# Minibinder mutations at the interface with an AraC family regulator

The target was a bacterial AraC family transcriptional regulator.

Target sequence: MEELRSLIARHARPDLRTPIDDVLMSRAVRSEQGPSMTGTVLAFVAQGRKRIALGDRIYDYRAGQYLVASVDMPITGDYVGISPTTPALGIGIVLRPQAVTDLLLRHDLPPPTGTPEGLAVSDASPELADAVTRLARLVEQPRDAAALAPLIKQEILWRVLTGPQGAAVHQLGRSDSTLSHIAKAVSWIRANYASSFKVENVAKLAGMSESAFYRNFQAVTAMSPIQFQKQIRLQEARLLLATGRDITRISHQVGYDSPSQFSREYRRQFGVPPSRDTALTPEPAF

Starting binder sequence: MSELEKQIEEVIKVIEENFDLFNDEQKEAARELIEKLRSPDNSEEKKRRILVLMPRILKEINLFPDGAVSTVMLTHLLDVADD

The two are predicted to dock like this:
Amino acid sequence: MEELRSLIARHARPDLRTPIDDVLMSRAVRSEQGPSMTGTVLAFVAQGRKRIALGDRIYDYRAGQYLVASVDMPITGDYVGISPTTPALGIGIVLRPQAVTDLLLRHDLPPPTGTPEGLAVSDASPELADAVTRLARLVEQPRDAAALAPLIKQEILWRVLTGPQGAAVHQLGRSDSTLSHIAKAVSWIRANYASSFKVENVAKLAGMSESAFYRNFQAVTAMSPIQFQKQIRLQEARLLLATGRDITRISHQVGYDSPSQFSREYRRQFGVPPSRDTALTPEPAF
Amino acid sequence: MSELEKQIEEVIKVIEENFDLFNDEQKEAARELIEKLRSPDNSEEKKRRILVLMPRILKEINLFPDGAVSTVMLTHLLDVADD
């Protein structure tokens, strides 16, 4: 763990980018109170603690734990107890469905039952933590990275697939799974959040009856499709307000017909009206 | 070089390093934003407003390497640049 913390501290960039495809590193020295989307990622905590909300669900994870988001979902969150001398340090691995599919084709793993949650936290096994450290080490070994990073990423994927979160990751690799059908609906809602939609049309896109769609969407995302859309609209609006407080223009940009309805829903979500949100005070970009 | 000018060049460098991750529409928006950030005709206040979202956009392009960055954010920044 100490080696991994040191590697992340030296190499983390503000854009999270590393020289290794699909490997991200983060270092946070101050509280970030903005909303975010999860991506489809494995996020391993090397140092610090993070608390996030997905709908009504609260997730708390710290050093030695990992989070898997198998569907891209809107969260709010913040780091707990961080400072310039005790930063939060994390490493992320983008989860590609095709990489999971390739493993499933080569190995006979029992298919999961039920509809998994799209976001979960688990303790990392010693083997997973070791593989993550070996992957991170390749950032300083560019000659080895091209040959070895794909192999270590595959090992990490295997450890997750055979670990506590295997059901969600297994379904991520199957295009015909319930999780993958919900992910298609999520992707559509994210691309079209500013426009109204009929839930029955999105359920059809997911290949489900409307009642099955509501149940599975709730199981995966912890919220209804309409609540999901509202979360994305409001999160985007909060980010846009940071550039200036043109509340009326921004409310329309994210899909509200009524700026007053926008302000009420914004206040309900973030605890302050958009006109008084002090979390939007501009900070230096880098 | 001023602190703002230093920040602008750092952001432009990072945009250029990630340019291959943008789709064609996003590349065009990014080129226009770079031009606006470098223009002496744009006020320091306008440039700071553009810079405020760039770290988020640059994180998102790396989280979603298939170019799934929100066009609403990029379009909004072009509108800020034109104010």

All structures and outcomes described here were computed from models of the binding interface, and none was measured.

## Helix 3 and its flanking contacts

The first design combined p.Leu51Ala, p.Leu58Tyr and p.Lys59Gly in binder helix 3, and was expected to be a much weaker binder than the start. Leu58 had rested against target Phe286, while Lys59 had lain along target Pro14, Asp15 and Leu16 and formed a salt bridge with Glu32. Binder Leu51 had no consistent partner. The mutant could not be placed reliably, though glycine may have both removed contacts and loosened the helix.

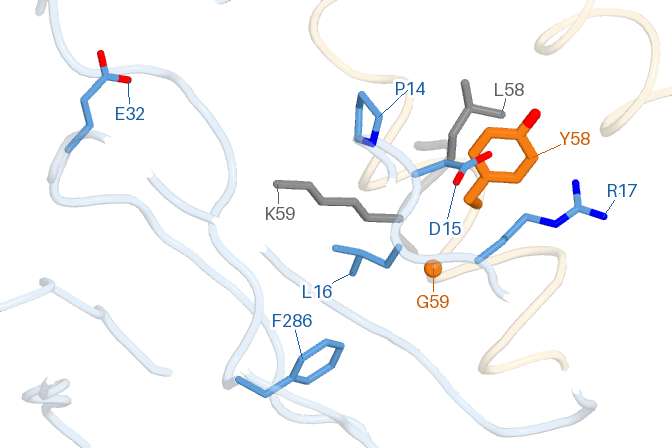
The p.Lys59Gly and p.Leu58Tyr sites near target Pro14, Asp15, Glu32 and Phe286, with old side chains in gray, new ones in orange and target residues in blue. These views use one predicted model apiece and draw its polar contacts as dashes; the discussion ignores those that don't recur across predictions.

With p.Arg49Tyr and p.Pro65Trp, computed binding fell sharply. Binder Arg49 had leaned on target Thr243 and hydrogen-bonded to its backbone, whereas Pro65, in a binder loop, had only grazed target Arg96. No dependable arrangement emerged to show which aromatic replacement mattered.

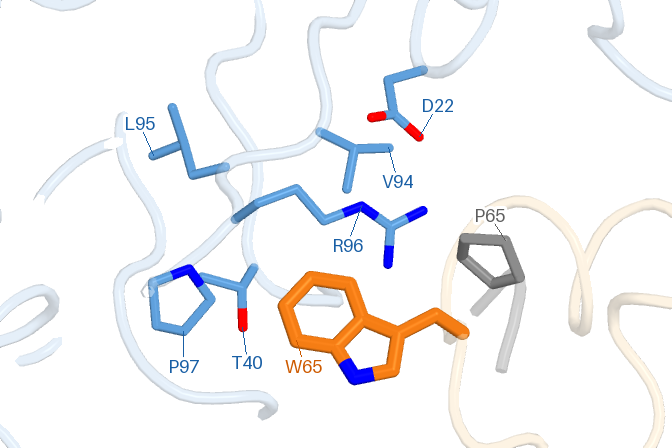
The p.Pro65Trp site beside target Val94, Arg96 and Pro97.

A design carrying p.Gln7Phe and p.Arg49Lys came out behind in the prediction. Phe7, in binder helix 1, settled against target Phe286, but Lys49 scarcely reached target Thr243 and lost the hydrogen bond. Binder Glu17 also gave up its bonds to target Arg13 and Arg17. These losses apparently outweighed the new aromatic contact.

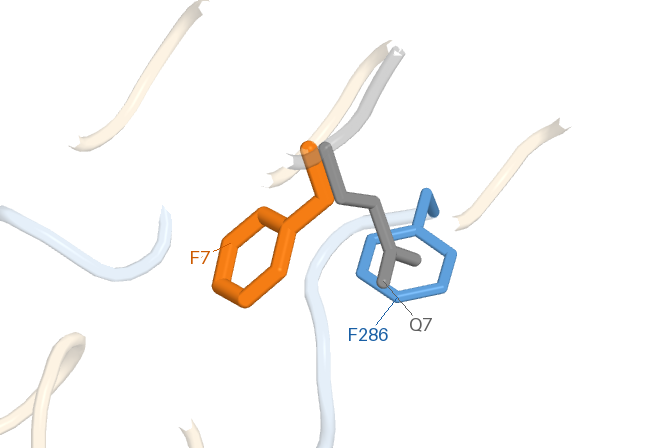
The p.Gln7Phe site and target Phe286, with the old binder overlaid on the new pose.

Together, p.Leu21Gln and p.Leu58Lys were expected to hurt considerably. Binder position 21 lost its faint contact with target Arg17, and position 58 switched from target Phe286 to Asp15. The lysine thus lay near an acid, but a hydrophobic contact was gone, as were the bonds from binder Glu17 to target Arg13 and Arg17.

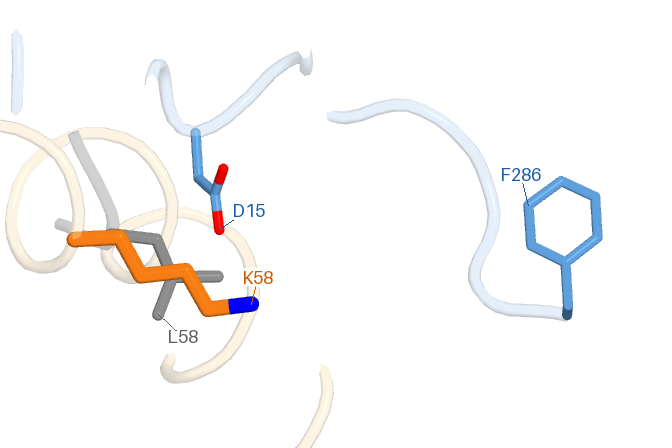
The p.Leu58Lys site with target Asp15 and Phe286.

The combination of p.Val52Ile, p.Arg56Trp and p.Ala68Leu finished far behind in the prediction. Val52 had sat against target Ala242 and Thr243, and Ala68 had made no regular contact. Binder Arg56 had hydrogen-bonded to the backbone of target Pro35 while touching Ser36 and Leu239. Added bulk may have crowded this surface, but the modelled complex was too uncertain to tell.

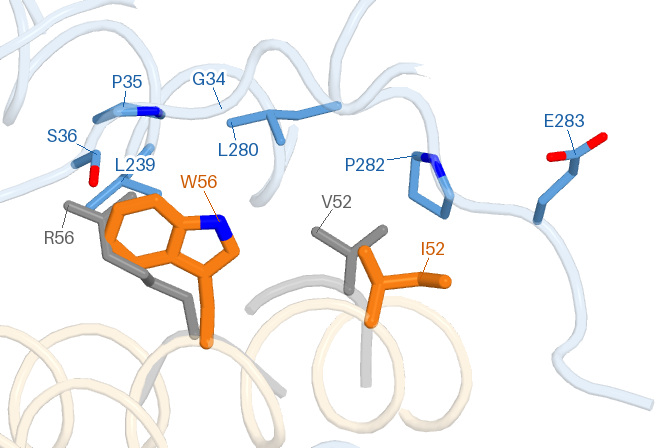
The p.Arg56Trp and p.Val52Ile sites near target Pro35, Ser36 and Leu239.

Introducing p.Val14Thr, p.Arg49Trp and p.Ser70Ala lowered computed binding greatly. Val14 had touched target Asp15, while binder Ser70 had no lasting partner. The mutant's placement was unresolved, although tryptophan may have been unable to reproduce the bond from Arg49 to the backbone of target Thr243. None of the mutations up to this point was kept.

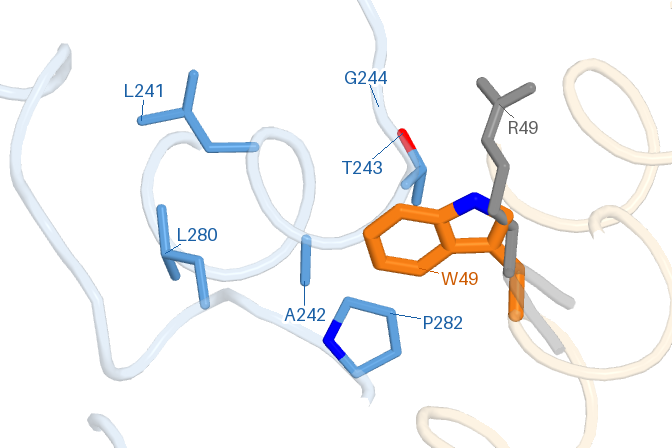
The p.Arg49Trp site beside target Ala242, Thr243 and Gly244.

## Contacts around target Leu16 and the C-terminal tail

The single mutation p.Leu63Ile was expected to give a stronger binder. At the end of binder helix 3, the side chain exchanged target Leu24 for Leu16. Isoleucine has the same size and hydrophobic character as leucine but branches closer to the backbone, so the gain probably reflected shape. This became the best design so far.

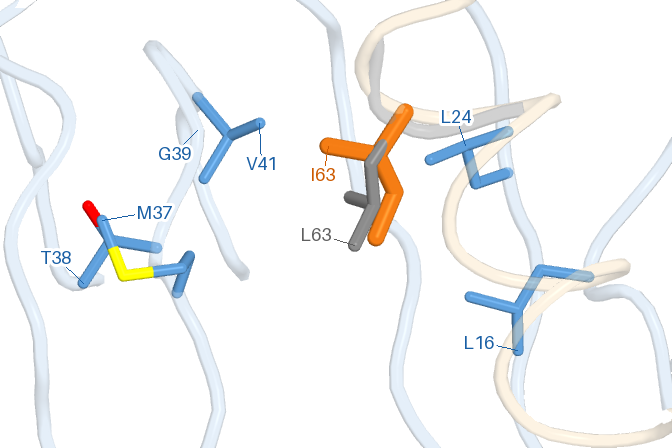
The p.Leu63Ile site among target Leu16, Leu24 and Met37.

On that background, p.Pro55Met sent computed binding steeply down. Binder Pro55 had nestled against Ala285 and Phe286 at the target's C terminus, and the mutant had no trustworthy position on the target. Although methionine usually suits a helix better, proline's compact ring or its effect on the backbone may have been needed here.

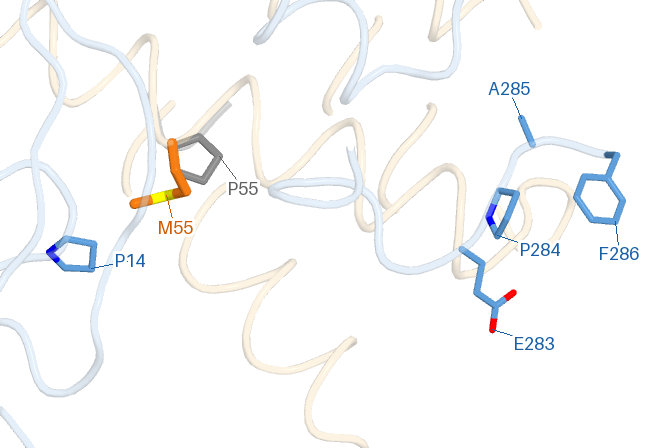
The p.Pro55Met site near target Pro284, Ala285 and Phe286.

The design with p.Leu21Lys, p.Lys59Gln and p.Asp79Glu came out ahead in the prediction. Gln59 gave up the salt bridge to target Glu32 but hydrogen-bonded to the backbone of target Pro14, staying against Asp15 and Leu16. Binder Lys21 made fuller contact with target Arg17 than leucine had. In binder helix 4, Glu79 formed a salt bridge with target Arg245 in place of a backbone hydrogen bond. Any of these could have contributed, and all three mutations joined Ile63 in the best design so far.

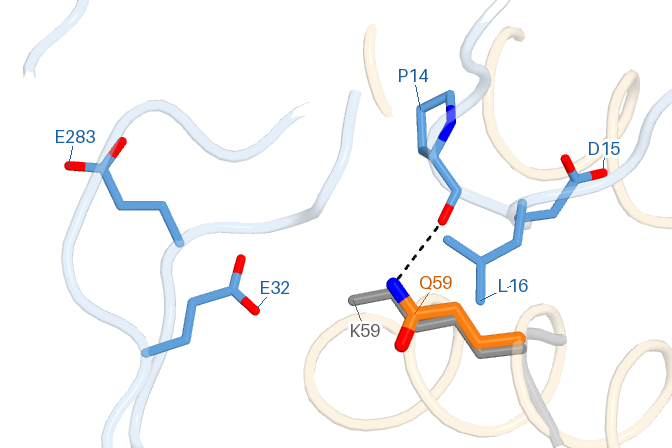
The p.Lys59Gln site with target Pro14, Asp15, Leu16 and Glu32.

## The surface around target Thr243 and the binder's Phe64 loop

Adding p.Gln7Arg, p.Arg49Lys and p.Asp83Ser was expected to make a much weaker binder. Position 7 lost contact with target Pro284, and binder position 83 lost its salt bridge to target Arg245. As before, binder Lys49 only brushed target Thr243, suggesting that positive charge alone could not replace arginine's reach and hydrogen bonding.

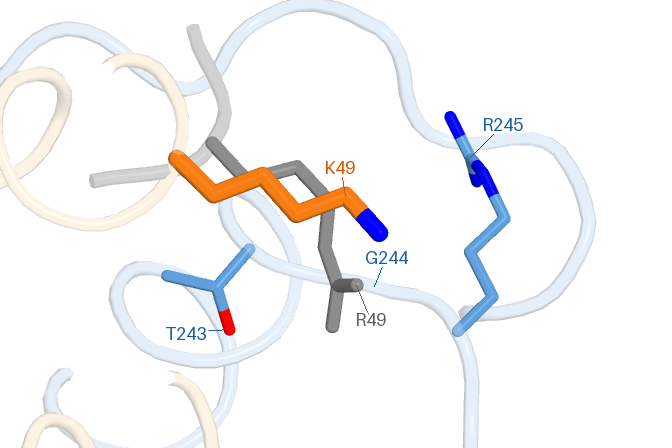
The p.Arg49Lys site beside target Thr243, Gly244 and Arg245.

When p.Leu58Lys, p.Asn62Arg and p.His76Arg were combined, computed binding dropped markedly. Leu58 had contacted target Phe286, and binder Asn62 had hydrogen-bonded to the backbone of target Asp15. Binder His76 had fitted against target Leu240, Thr243 and Arg245, with a hydrogen bond to the threonine. The new arginines may have been repelled by target Arg17 and Arg245, but no reliable complex was available to confirm this.

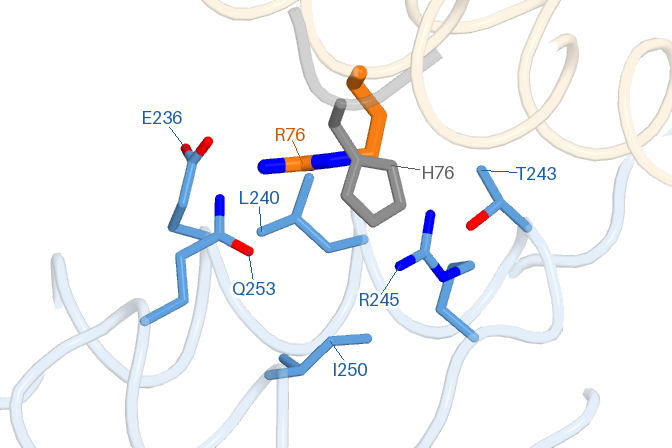
The p.His76Arg site near target Leu240, Thr243 and Arg245, with the variant overlaid on the earlier design's pose.

The pair p.Leu53Met and p.Arg56Tyr was expected to hurt substantially. Met53 retained leucine's contacts with target Leu239 and Thr243. Binder Tyr56 lay against target Leu239 and Pro282 but lacked the hydrogen bond to Pro35. The binder shifted and shed helix 1 contacts, consistent with Arg56 helping to set its position, although that mutation was not tested alone.

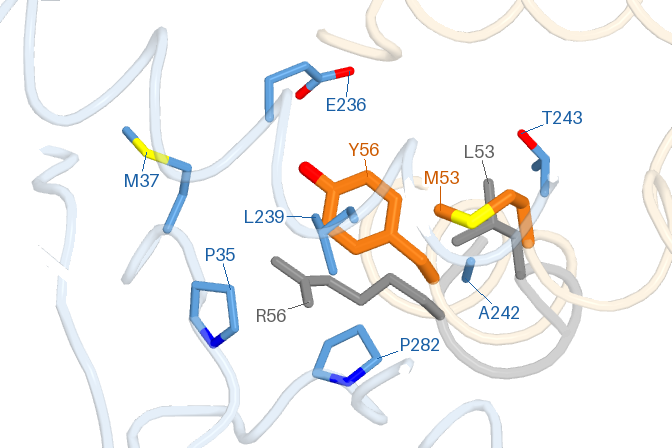
The p.Arg56Tyr and p.Leu53Met sites with target Pro35, Leu239, Thr243 and Pro282.

With p.Asp20Gly and p.Phe64Trp, the design fell behind in the prediction. Glycine removed the binder's salt bridge from position 20 to target Arg17. The larger ring at position 64 stayed on target Gly39 but left Met37 and Arg190 for Val41 and Val94, and the binder moved on the target. Either change could have been responsible.

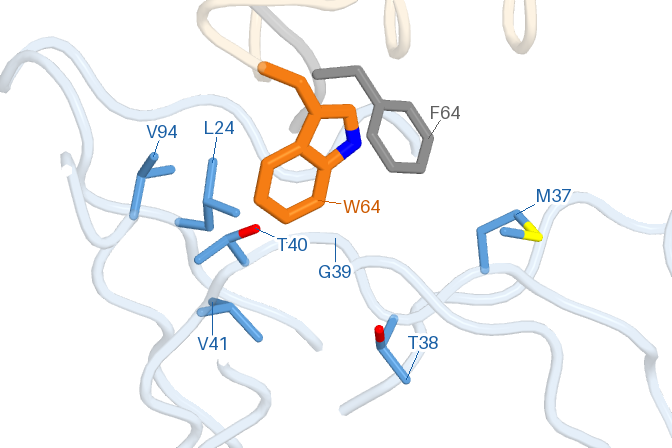
The p.Phe64Trp site among target Met37, Gly39, Val41 and Val94.

## Helix 1 and the target loop from Arg13 to Arg17

Made alone, p.Lys21Glu caused a large fall in computed binding. An acid might have seemed a natural partner for target Arg17, yet Glu21 made no sustained contact, whereas lysine had lain against that arginine. The salt bridge from neighbouring binder Asp20 to Arg17 also disappeared. Adjacent acids may have disturbed the local side-chain arrangement.

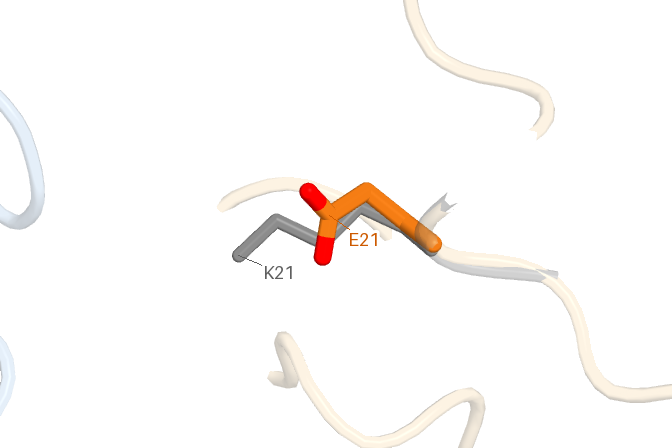
The p.Lys21Glu site, with the old binder overlaid on the new pose.

The double mutation p.Glu17Ala and p.Asn18Gly left the design far behind in the prediction. Binder Glu17 had formed a salt bridge with target Arg13 and a backbone hydrogen bond with target Arg17, while binder Asn18 had hydrogen-bonded to target Asp15 and Arg17. Neither small replacement held a contact, and other helix 1 contacts were lost, suggesting that this polar pair anchored the helix.

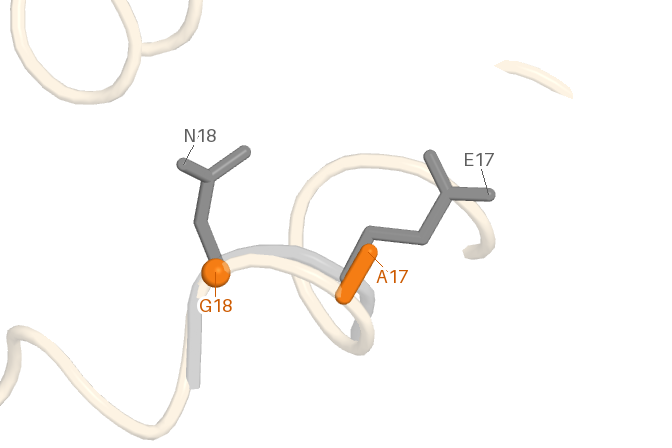
The p.Asn18Gly and p.Glu17Ala sites, with the old binder overlaid on the new pose.

Combining p.Val14Met with p.Asp20Glu was expected to help. Met14 remained against target Asp15 and exchanged Phe286 for Pro14, while binder Glu20 preserved the salt bridge to target Arg17. The longer side chains may have fitted this loop better. The contacts did not fully explain the gain, since binder Lys21 stopped packing against Arg17 while remaining near its like charge. Both mutations were kept.

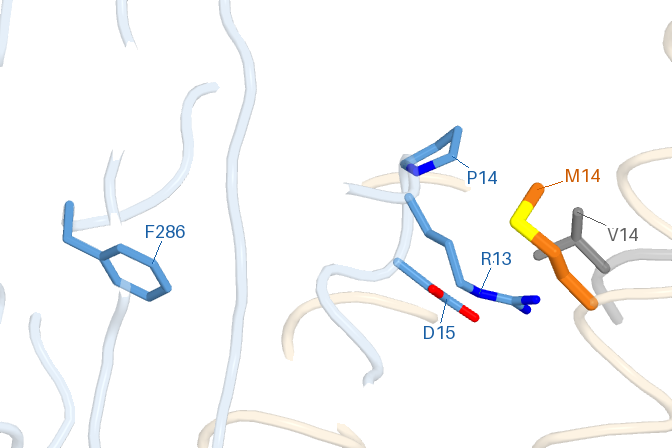
The p.Val14Met site beside target Arg13, Pro14, Asp15 and Phe286.

## The whole interface

The best design overall carried p.Val14Met, p.Asp20Glu, p.Leu21Lys, p.Lys59Gln, p.Leu63Ile and p.Asp79Glu. It was expected to be a much stronger binder than the start, and its interface was modelled with confidence.

Final binder sequence: MSELEKQIEEVIKMIEENFEKFNDEQKEAARELIEKLRSPDNSEEKKRRILVLMPRILQEINIFPDGAVSTVMLTHLLEVADD

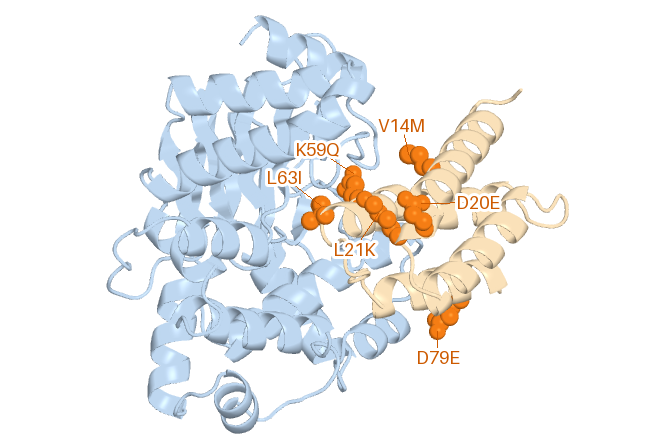
The final complex, with the target in pale blue, the binder in pale orange and side chains that differ from the start as orange spheres.

Along the target loop from Arg13 to Arg17, the predictions favored a polar network of binder Glu17, Asn18, an acid at position 20, Gln59 and Asn62, flanked by hydrophobic Met14 and Ile63. Around target Leu239 to Thr243, they favored keeping binder Val52, Leu53 and His76 for packing, with Arg49 and Arg56 hydrogen-bonding to the target backbone. Binder Phe64 supplied an aromatic ring against target Met37, Gly39 and Arg190, and binder Glu79 supplied an acid that ultimately paired with target Arg249.

The clearest preferences, each isolated by a single binder mutation, were isoleucine over leucine at 63, proline over methionine at 55 and lysine over glutamate at 21. With less certainty, because the mutations came in groups, the predictions argued against aromatic residues at 49 or 56, lysine at 49 or 58, tryptophan at 64, and trimming polar contact residues to glycine or alanine. Overall, they favored modest changes in side-chain length or branching that preserved the hydrogen bonds to the target backbone.